Student: One arginine stands out on this target, a positive charge on a surface made mostly of greasy side chains. The target is a DUF192 domain-containing protein from Chloroflexota, and the binder is a nanobody. Here are the two starting sequences.
Target: MLRKIEISVNYQPLENPILAIYCDTFFCRLRGFMFRHEISHDEGLLLVQNRDSKADSSIHMLAVFMDLAIVWIDSNFSVVDVVLAKSWHPAYFPSHPARYTLEIHPDRISDFKVGDKVSFNEI
Starting nanobody: QVQLQESGGGLVQAGGSLRLSCAASAALSDILVVGWYRQAPGKERAAAAAAAFSGETAAADSVKGRFTISRDNAKNTVYLQMNSLKPEDTAVYYCAAVLISRPGRVYWGQGTQVTVSS

This is the structural model for those sequences.
Amino acid sequence: MLRKIEISVNYQPLENPILAIYCDTFFCRLRGFMFRHEISHDEGLLLVQNRDSKADSSIHMLAVFMDLAIVWIDSNFSVVDVVLAKSWHPAYFPSHPARYTLEIHPDRISDFKVGDKVSFNEI
Amino acid sequence: QVQLQESGGGLVQAGGSLRLSCAASAALSDILVVGWYRQAPGKERAAAAAAAFSGETAAADSVKGRFTISRDNAKNTVYLQMNSLKPEDTAVYYCAAVLISRPGRVYWGQGTQVTVSS
């Protein structure tokens, strides 16, 4: 059964919630949003690693048919990098080590900035 | 680490077909996704097709219906079948792979030239 979480930013719920799948298994992380052509504005995927790492939290966009906003979050729950990842672009990597990679609709990129504190609230 | 070796490029007339091969030094079961990219003169490298280890395949919109990616696990080889070729398909074609063990690292082949004459 897939765990879902709601994202809060700087200790406040977002006015328009993001509901993300908590993706902490190897195969969940491997699949990501490959072969998807669209993503809902409230939909997200939180890729969960065991530790802060640039390499482990890096992503590819092969076979991803839509752009994604990518938010990298460290083990202290601080946003360390935010990018717009373009469909089919080979790879993106955070500027600082991250444990969590949040993949969400491109229009949600403005909900996050470097230095924000985030919380994952189980639903 | 994986080494990728492309072959099968060449000169072909418009409307013709070519089949590109990408031989991988690793078993295809170790490759999360393998794809083909192409770079025309003066342009950025652009996607053509990809195949995931799950068996799922996809083609970029610009070549959908004309290009088909396939795999031969016994030979550790990925193919790009290119049909109904147009002069606009002239490019260096690169094989790219992402290993299951390194999902943010993309390995590239050296490229093979495809030239489509009118």
Which arginine is it, and what does the nanobody do with it?

Tutor: It is the target's Arg31. In the starting model, the binder's Glu56, in CDR2, forms a salt bridge with it. Around it lie the target's Leu30, Phe35, Leu62, Phe65, Trp88 and Pro90, met mostly by small or greasy binder residues. Every structure and every outcome we discuss is computed; nothing here is a laboratory measurement. Numbers simply count along each chain as shown. Each mutant is compared with the parent, the best design so far.

Student: Take Ala50Asn, in CDR2. Does it reduce the binder's affinity for the target?

Tutor: Yes, predicted affinity falls by a large margin, so the parent stays. Ala50 lies against the target's Trp88. With asparagine there, the model finds no placement it can trust, so there are no new contacts to read. A larger, polar side chain probably suits that aromatic surface poorly.

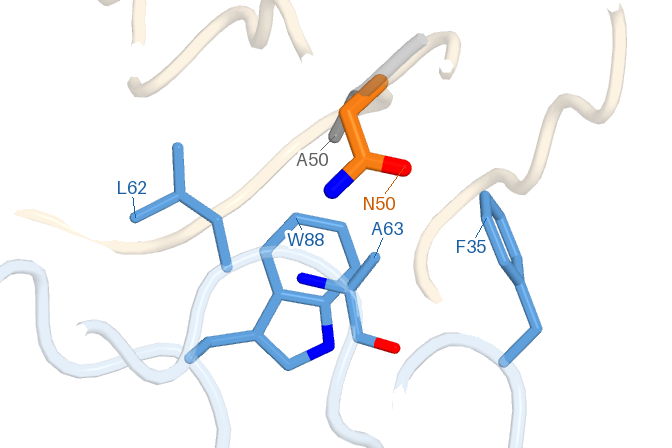
Ala50Asn in close-up, with the old side chain gray, the new one orange and the target's Phe35, Leu62, Ala63 and Trp88 blue. The close-ups each come from a single predicted structure, whose polar contacts are dashed; the text counts only contacts that most of the models share.

Student: Next is a triple mutant: Ala59Leu in CDR2 plus Arg102Ser and Val106Asp in CDR3. Is it likely to strengthen binding?

Tutor: No, the prediction is much weaker binding, and the parent is kept. Before the changes, Val106 packs against the target's Pro90, Ala59 only grazes Phe65, and Arg102 has no lasting contact. The mutant has no reliable modelled pose. Putting a charge beside Pro90 may hurt, but three changes came together, so none can be blamed alone.

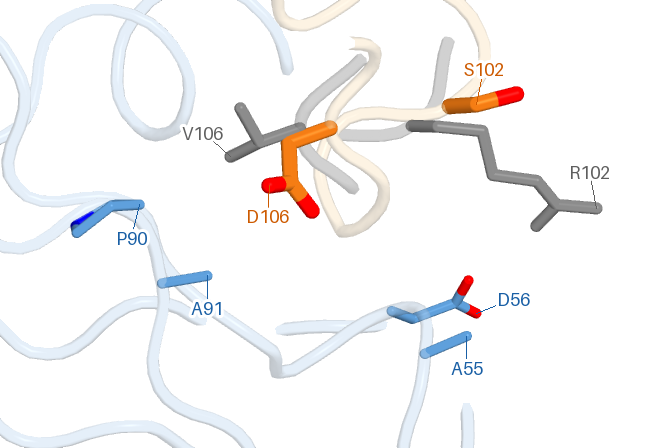
Val106Asp and Arg102Ser laid onto the earlier design's pose, near the target's Ala55, Asp56, Pro90 and Ala91.

Student: I was wondering whether you might tell me if Glu56Ile makes this a weaker binder of the target.

Tutor: Yes, a much weaker binder by prediction; the parent remains. Glu56 pairs with the target's Arg31 and also rests on Phe35. Isoleucine is greasy enough for Phe35 but has no charge to offer Arg31, which is the likely problem. The model gives no dependable pose, so the new contacts can't be checked.

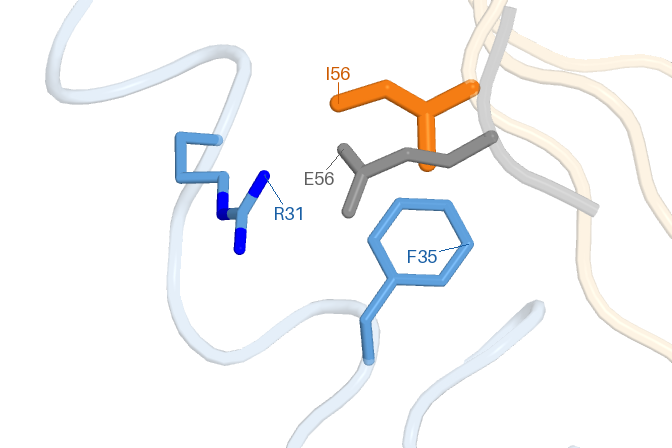
Glu56Ile in close-up, with the target's Arg31 and Phe35.

Student: Should I expect Val34Met, in CDR1, to boost binding?

Tutor: Yes, a boost is predicted, and this mutant becomes the parent. The contacts don't say why: neither valine nor methionine at 34 has a steady contact with the target. Any benefit would have to be indirect.

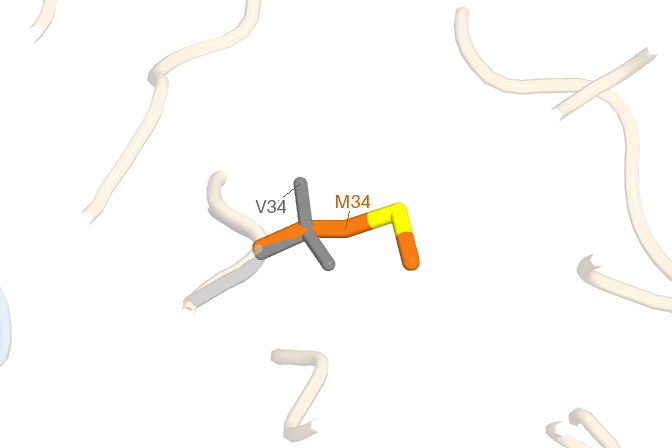
Val34Met in close-up; no target residue is close enough to be drawn.

Student: Assuming the Val106Phe mutant were built on that parent, would it beat it at binding the target?

Tutor: Probably not; it is predicted to fall far short, and the parent stands. Val106 packs on the target's Pro90. Phenylalanine keeps that contact and adds His60 and Leu62, while the binder's Val33 gains Met34 and Ala50 gains Leu62. In exchange, the binder's Val98 loses Leu62. The larger ring may be crowding its neighbor, so more contacts need not mean a better predicted binder.

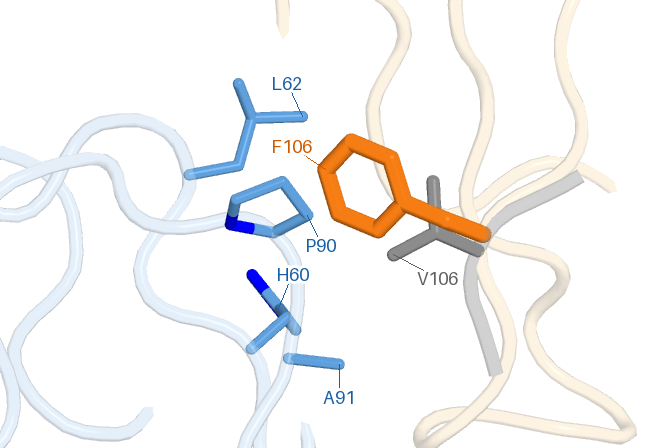
Val106Phe in close-up, with the target's His60, Leu62, Pro90 and Ala91.

Student: Now Leu32Ala in CDR1 plus Val98Ile and Gly104Pro in CDR3. Does this combination reduce affinity for the target?

Tutor: Yes, predicted affinity drops sharply, and the parent is unchanged. Leu32 touches the target's Leu30 and Met34; alanine keeps only Leu30, though the binder's Val33 picks up Met34. At 98, valine touches His60 and Leu62, while isoleucine keeps only His60. Gly104 merely skims the target, whereas Pro104 makes a backbone hydrogen bond to Ser58. Elsewhere, the binder's Ile100 lets go of Leu30. Lost greasy contact may matter, but the three changes can't be separated.

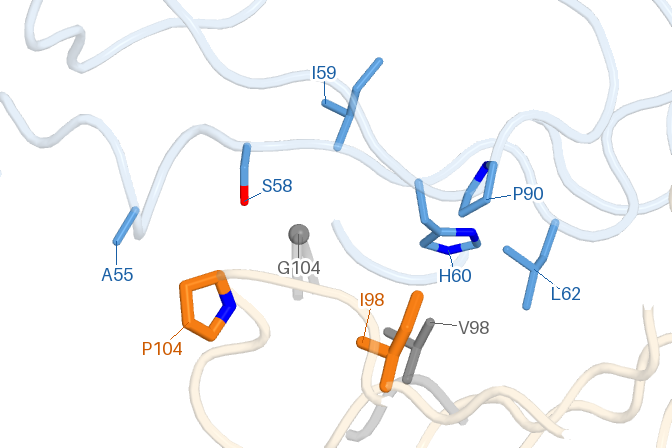
Gly104Pro and Val98Ile in close-up, with the target's Ala55, Ser58, Ile59, His60, Leu62 and Pro90.

Student: Is Val98Phe alone likely to strengthen binding?

Tutor: No, it probably weakens it, and by a lot; the parent holds. Val98 sits on the target's His60 and Leu62. Phenylalanine keeps both and adds Pro90, so the listed contacts don't explain the predicted loss.

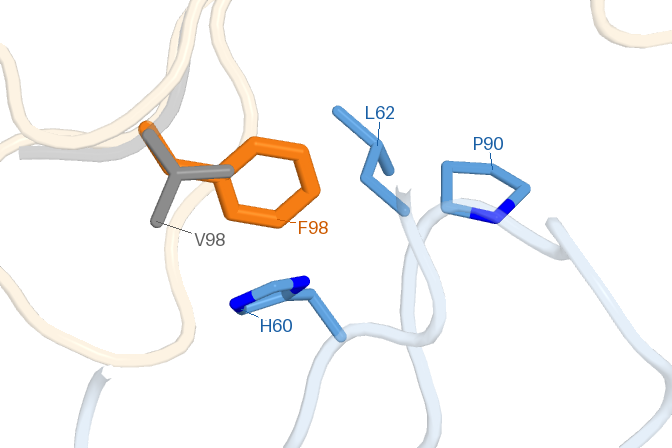
Val98Phe in close-up, with the target's His60, Leu62 and Pro90.

Student: I'd like to know whether Leu32Arg plus Glu56Ser plus Gly104Arg makes a weaker binder of the target.

Tutor: Yes, far weaker by prediction, so the parent carries on. The parent has Leu32 on the target's Leu30 and Met34, Glu56 paired with Arg31 and resting on Phe35, and Gly104 just skimming the surface. The mutant yields no trustworthy pose. It removes the negative partner of Arg31 and adds two positive charges, a plausible cause, though the individual effects remain unknown.

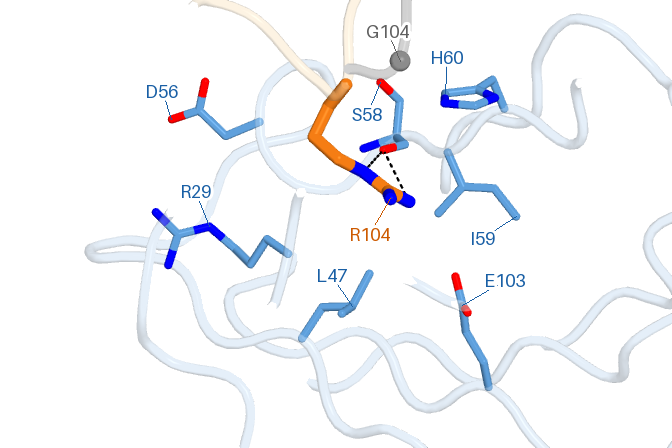
Gly104Arg in close-up, near target residues including Asp56, Ser58, Ile59 and His60.

Student: Should I expect Ala58Ile, in CDR2, to boost binding?

Tutor: No, expect a steep predicted decline; the parent is kept. Ala58 fits against the target's Phe35 and Phe65. The isoleucine version has no reliable pose, perhaps because there is little room for a bigger side chain.

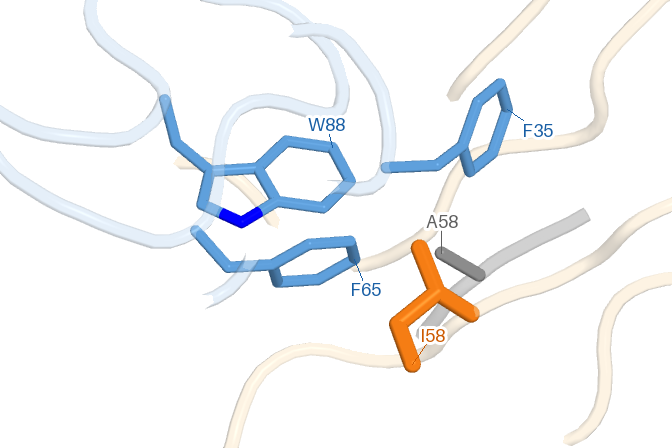
Ala58Ile in close-up, with the target's Phe35, Phe65 and Trp88.

Student: If the Leu32Asn mutant were built, would it beat the parent at binding the target?

Tutor: Most likely, yes, according to the prediction, and it becomes the new parent. Leu32 packs on the target's Leu30 and Met34. Asparagine stays on Leu30 and adds a side-chain hydrogen bond to that residue's backbone, while the binder's Val33 takes up Met34. The polar group probably helps by finding a partner without giving up Leu30.

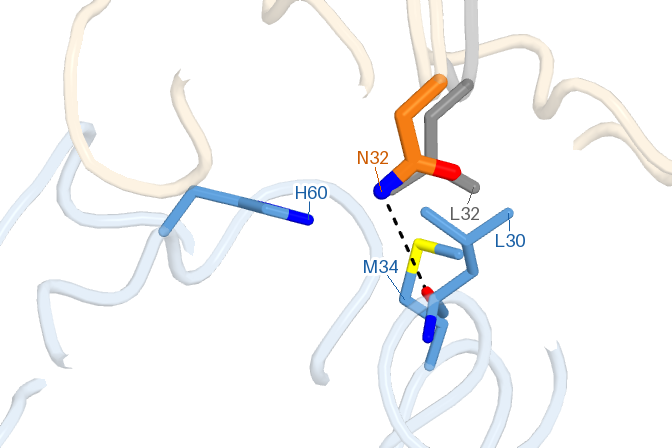
Leu32Asn in close-up, with the target's Leu30, Met34 and His60.

Student: Does Gly104Phe, in CDR3, reduce the binder's affinity for the target?

Tutor: Yes, predicted affinity falls heavily, and the parent stays. Gly104 only brushes the target's Ser58, Ile59 and Ala91. Phenylalanine packs on Ala55 and Ser58, and the binder's Tyr37 gains Trp88, but Pro103 loses its backbone hydrogen bond with His60. A bulky ring in place of glycine may disturb the loop.

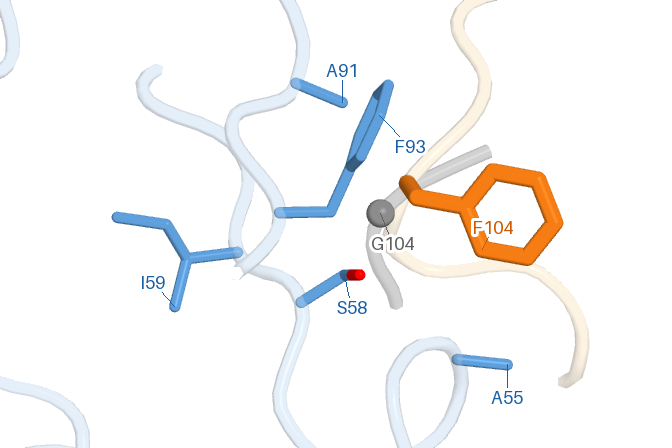
Gly104Phe in close-up, with the target's Ala55, Ser58, Ile59, Ala91 and Phe93.

Student: Is Glu56Val likely to strengthen binding?

Tutor: No, it probably weakens it, plainly; the parent remains. Valine still packs on the target's Phe35, but the salt bridge with Arg31 is gone. Losing that charge pairing is the likely reason, and it fits the isoleucine result too.

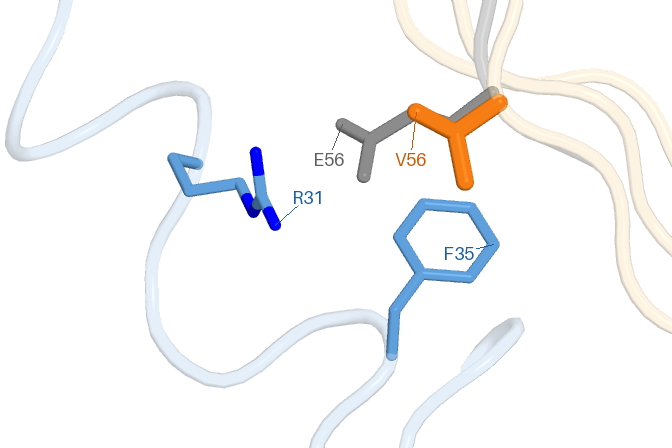
Glu56Val in close-up, with the target's Arg31 and Phe35.

Student: What about Ala52Gln, in CDR2: does it make this a weaker binder of the target?

Tutor: Not weaker; stronger, by prediction, and it becomes the parent. Ala52 touches only the target's Phe35. Glutamine keeps that, reaches Met34, and makes a side-chain hydrogen bond to the backbone of Leu30. The binder's Ala58 also gains Trp88. A longer, polar side chain seems to suit this spot.

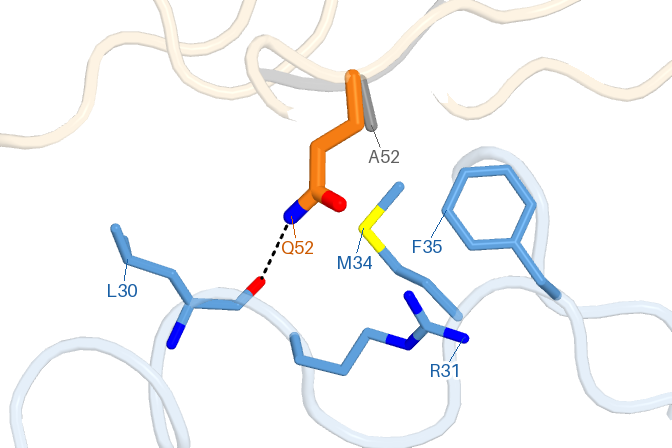
Ala52Gln in close-up, with the target's Leu30, Arg31, Met34 and Phe35.

Student: Should I expect Val98Phe, tried on this newer parent, to boost binding?

Tutor: No, expect a large predicted decline; the parent holds. Phe98 again keeps the target's His60 and Leu62 and adds Pro90. The binder's Tyr37 also gains Pro90, and Ala50 gains Leu62. Against that, Val106 comes off Pro90 and Pro103 loses its backbone hydrogen bond with His60. The new ring may be displacing Val106.

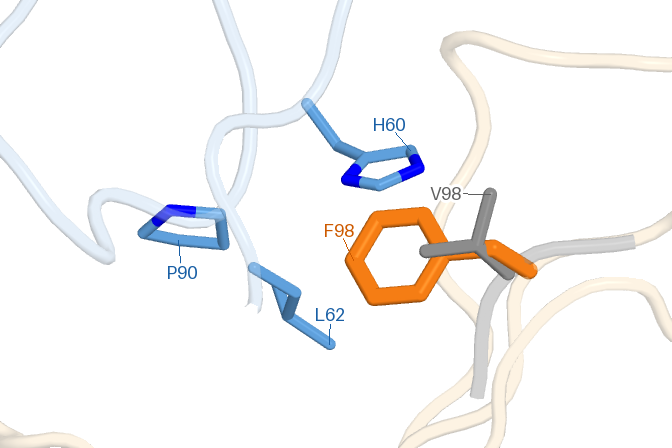
Val98Phe on the newer parent, with the target's His60, Leu62 and Pro90.

Student: Suppose Val98Phe plus Arg102Gly plus Val106Phe, all in CDR3, were built together. Would that mutant beat the parent?

Tutor: Most likely, yes, the prediction says, and it becomes the parent. Phe98 now settles on the target's Ser58, Ile59, His60 and Ala91, instead of Val98's His60 and Leu62. Phe106 keeps Pro90 and adds Ala91. Gly102 only grazes Ala55, where Arg102 had no steady contact. The binder's Tyr37 gains Pro90, Ala50 gains Leu62 and Ala60 gains Trp88, though Pro103's hydrogen bond with His60 is still lost. The two rings may accommodate each other, but Arg102Gly's share is unknown.

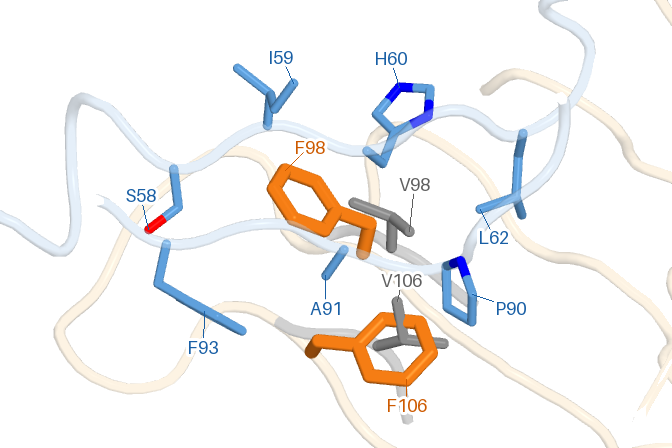
Val98Phe and Val106Phe in close-up, with target residues including Ser58, Ile59, His60, Pro90 and Ala91.

Student: Does Ala59Ile, in CDR2, reduce the binder's affinity for the target?

Tutor: No, predicted affinity seems steady, so the parent is retained. Both side chains only graze the target's Phe65 and Trp88. The binder's Ala58 gains Ala63 while Ala60 loses Trp88. With so little contact at 59, a small effect is unsurprising.

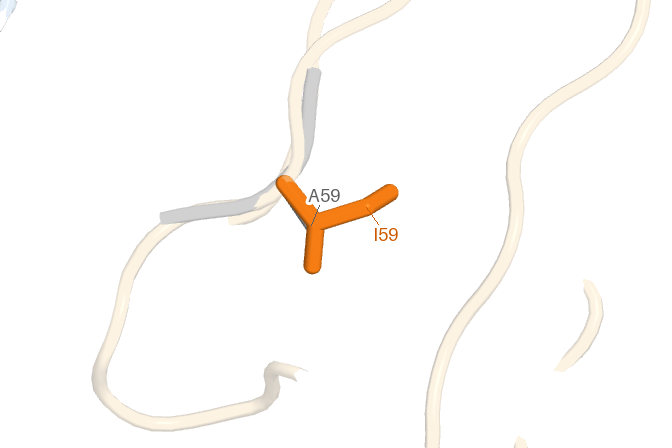
Ala59Ile in close-up; no target residue is close enough to be drawn.

Student: Which design finishes as the best?

Tutor: The one with the paired CDR3 phenylalanines. It carries Leu32Asn, Val34Met, Ala52Gln, Val98Phe, Arg102Gly and Val106Phe, and is predicted to bind far better than the start.
Final nanobody: QVQLQESGGGLVQAGGSLRLSCAASAALSDINVMGWYRQAPGKERAAAAAAQFSGETAAADSVKGRFTISRDNAKNTVYLQMNSLKPEDTAVYYCAAFLISGPGRFYWGQGTQVTVSS

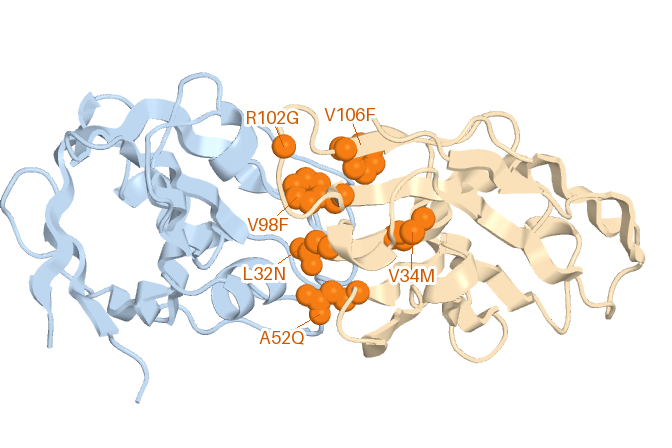
The whole final complex, with the target pale blue, the binder pale orange, and the side chains that differ from the start as orange spheres.

Student: So what does this target want from a binder?

Tutor: The predictions favor an acid at binder position 56, facing the target's Arg31; both greasy replacements tested alone do worse. They favor polar side chains at 32 and 52 that can hydrogen-bond to the backbone of Leu30 while still packing nearby. Small residues look best at 50 and 58, beside Trp88 and the phenylalanines: asparagine at 50 and isoleucine at 58 both fare badly.

In CDR3, aromatic rings at 98 and 106 are favored as a set, together with glycine at 102. Phenylalanine at 98 alone fails twice, and at 106 alone it fails on an earlier parent, so these positions are best designed jointly. Glycine looks safest at 104: phenylalanine fails there alone, and proline and arginine appear only in failing combinations. Position 59 seems tolerant of isoleucine, and methionine at 34 helps for reasons the contacts don't show.

In the final model, Arg105 also hydrogen-bonds to the backbone of the target's Ala55 and Asp56, Ile100 covers Phe26 and Leu30, and Tyr37 and Trp108 meet Pro90. Those binder residues were never varied, so keeping them is the cautious choice, not a tested rule. Above all, the predictions warn against losing the charge partner of Arg31, and against counting contacts as if more were always better.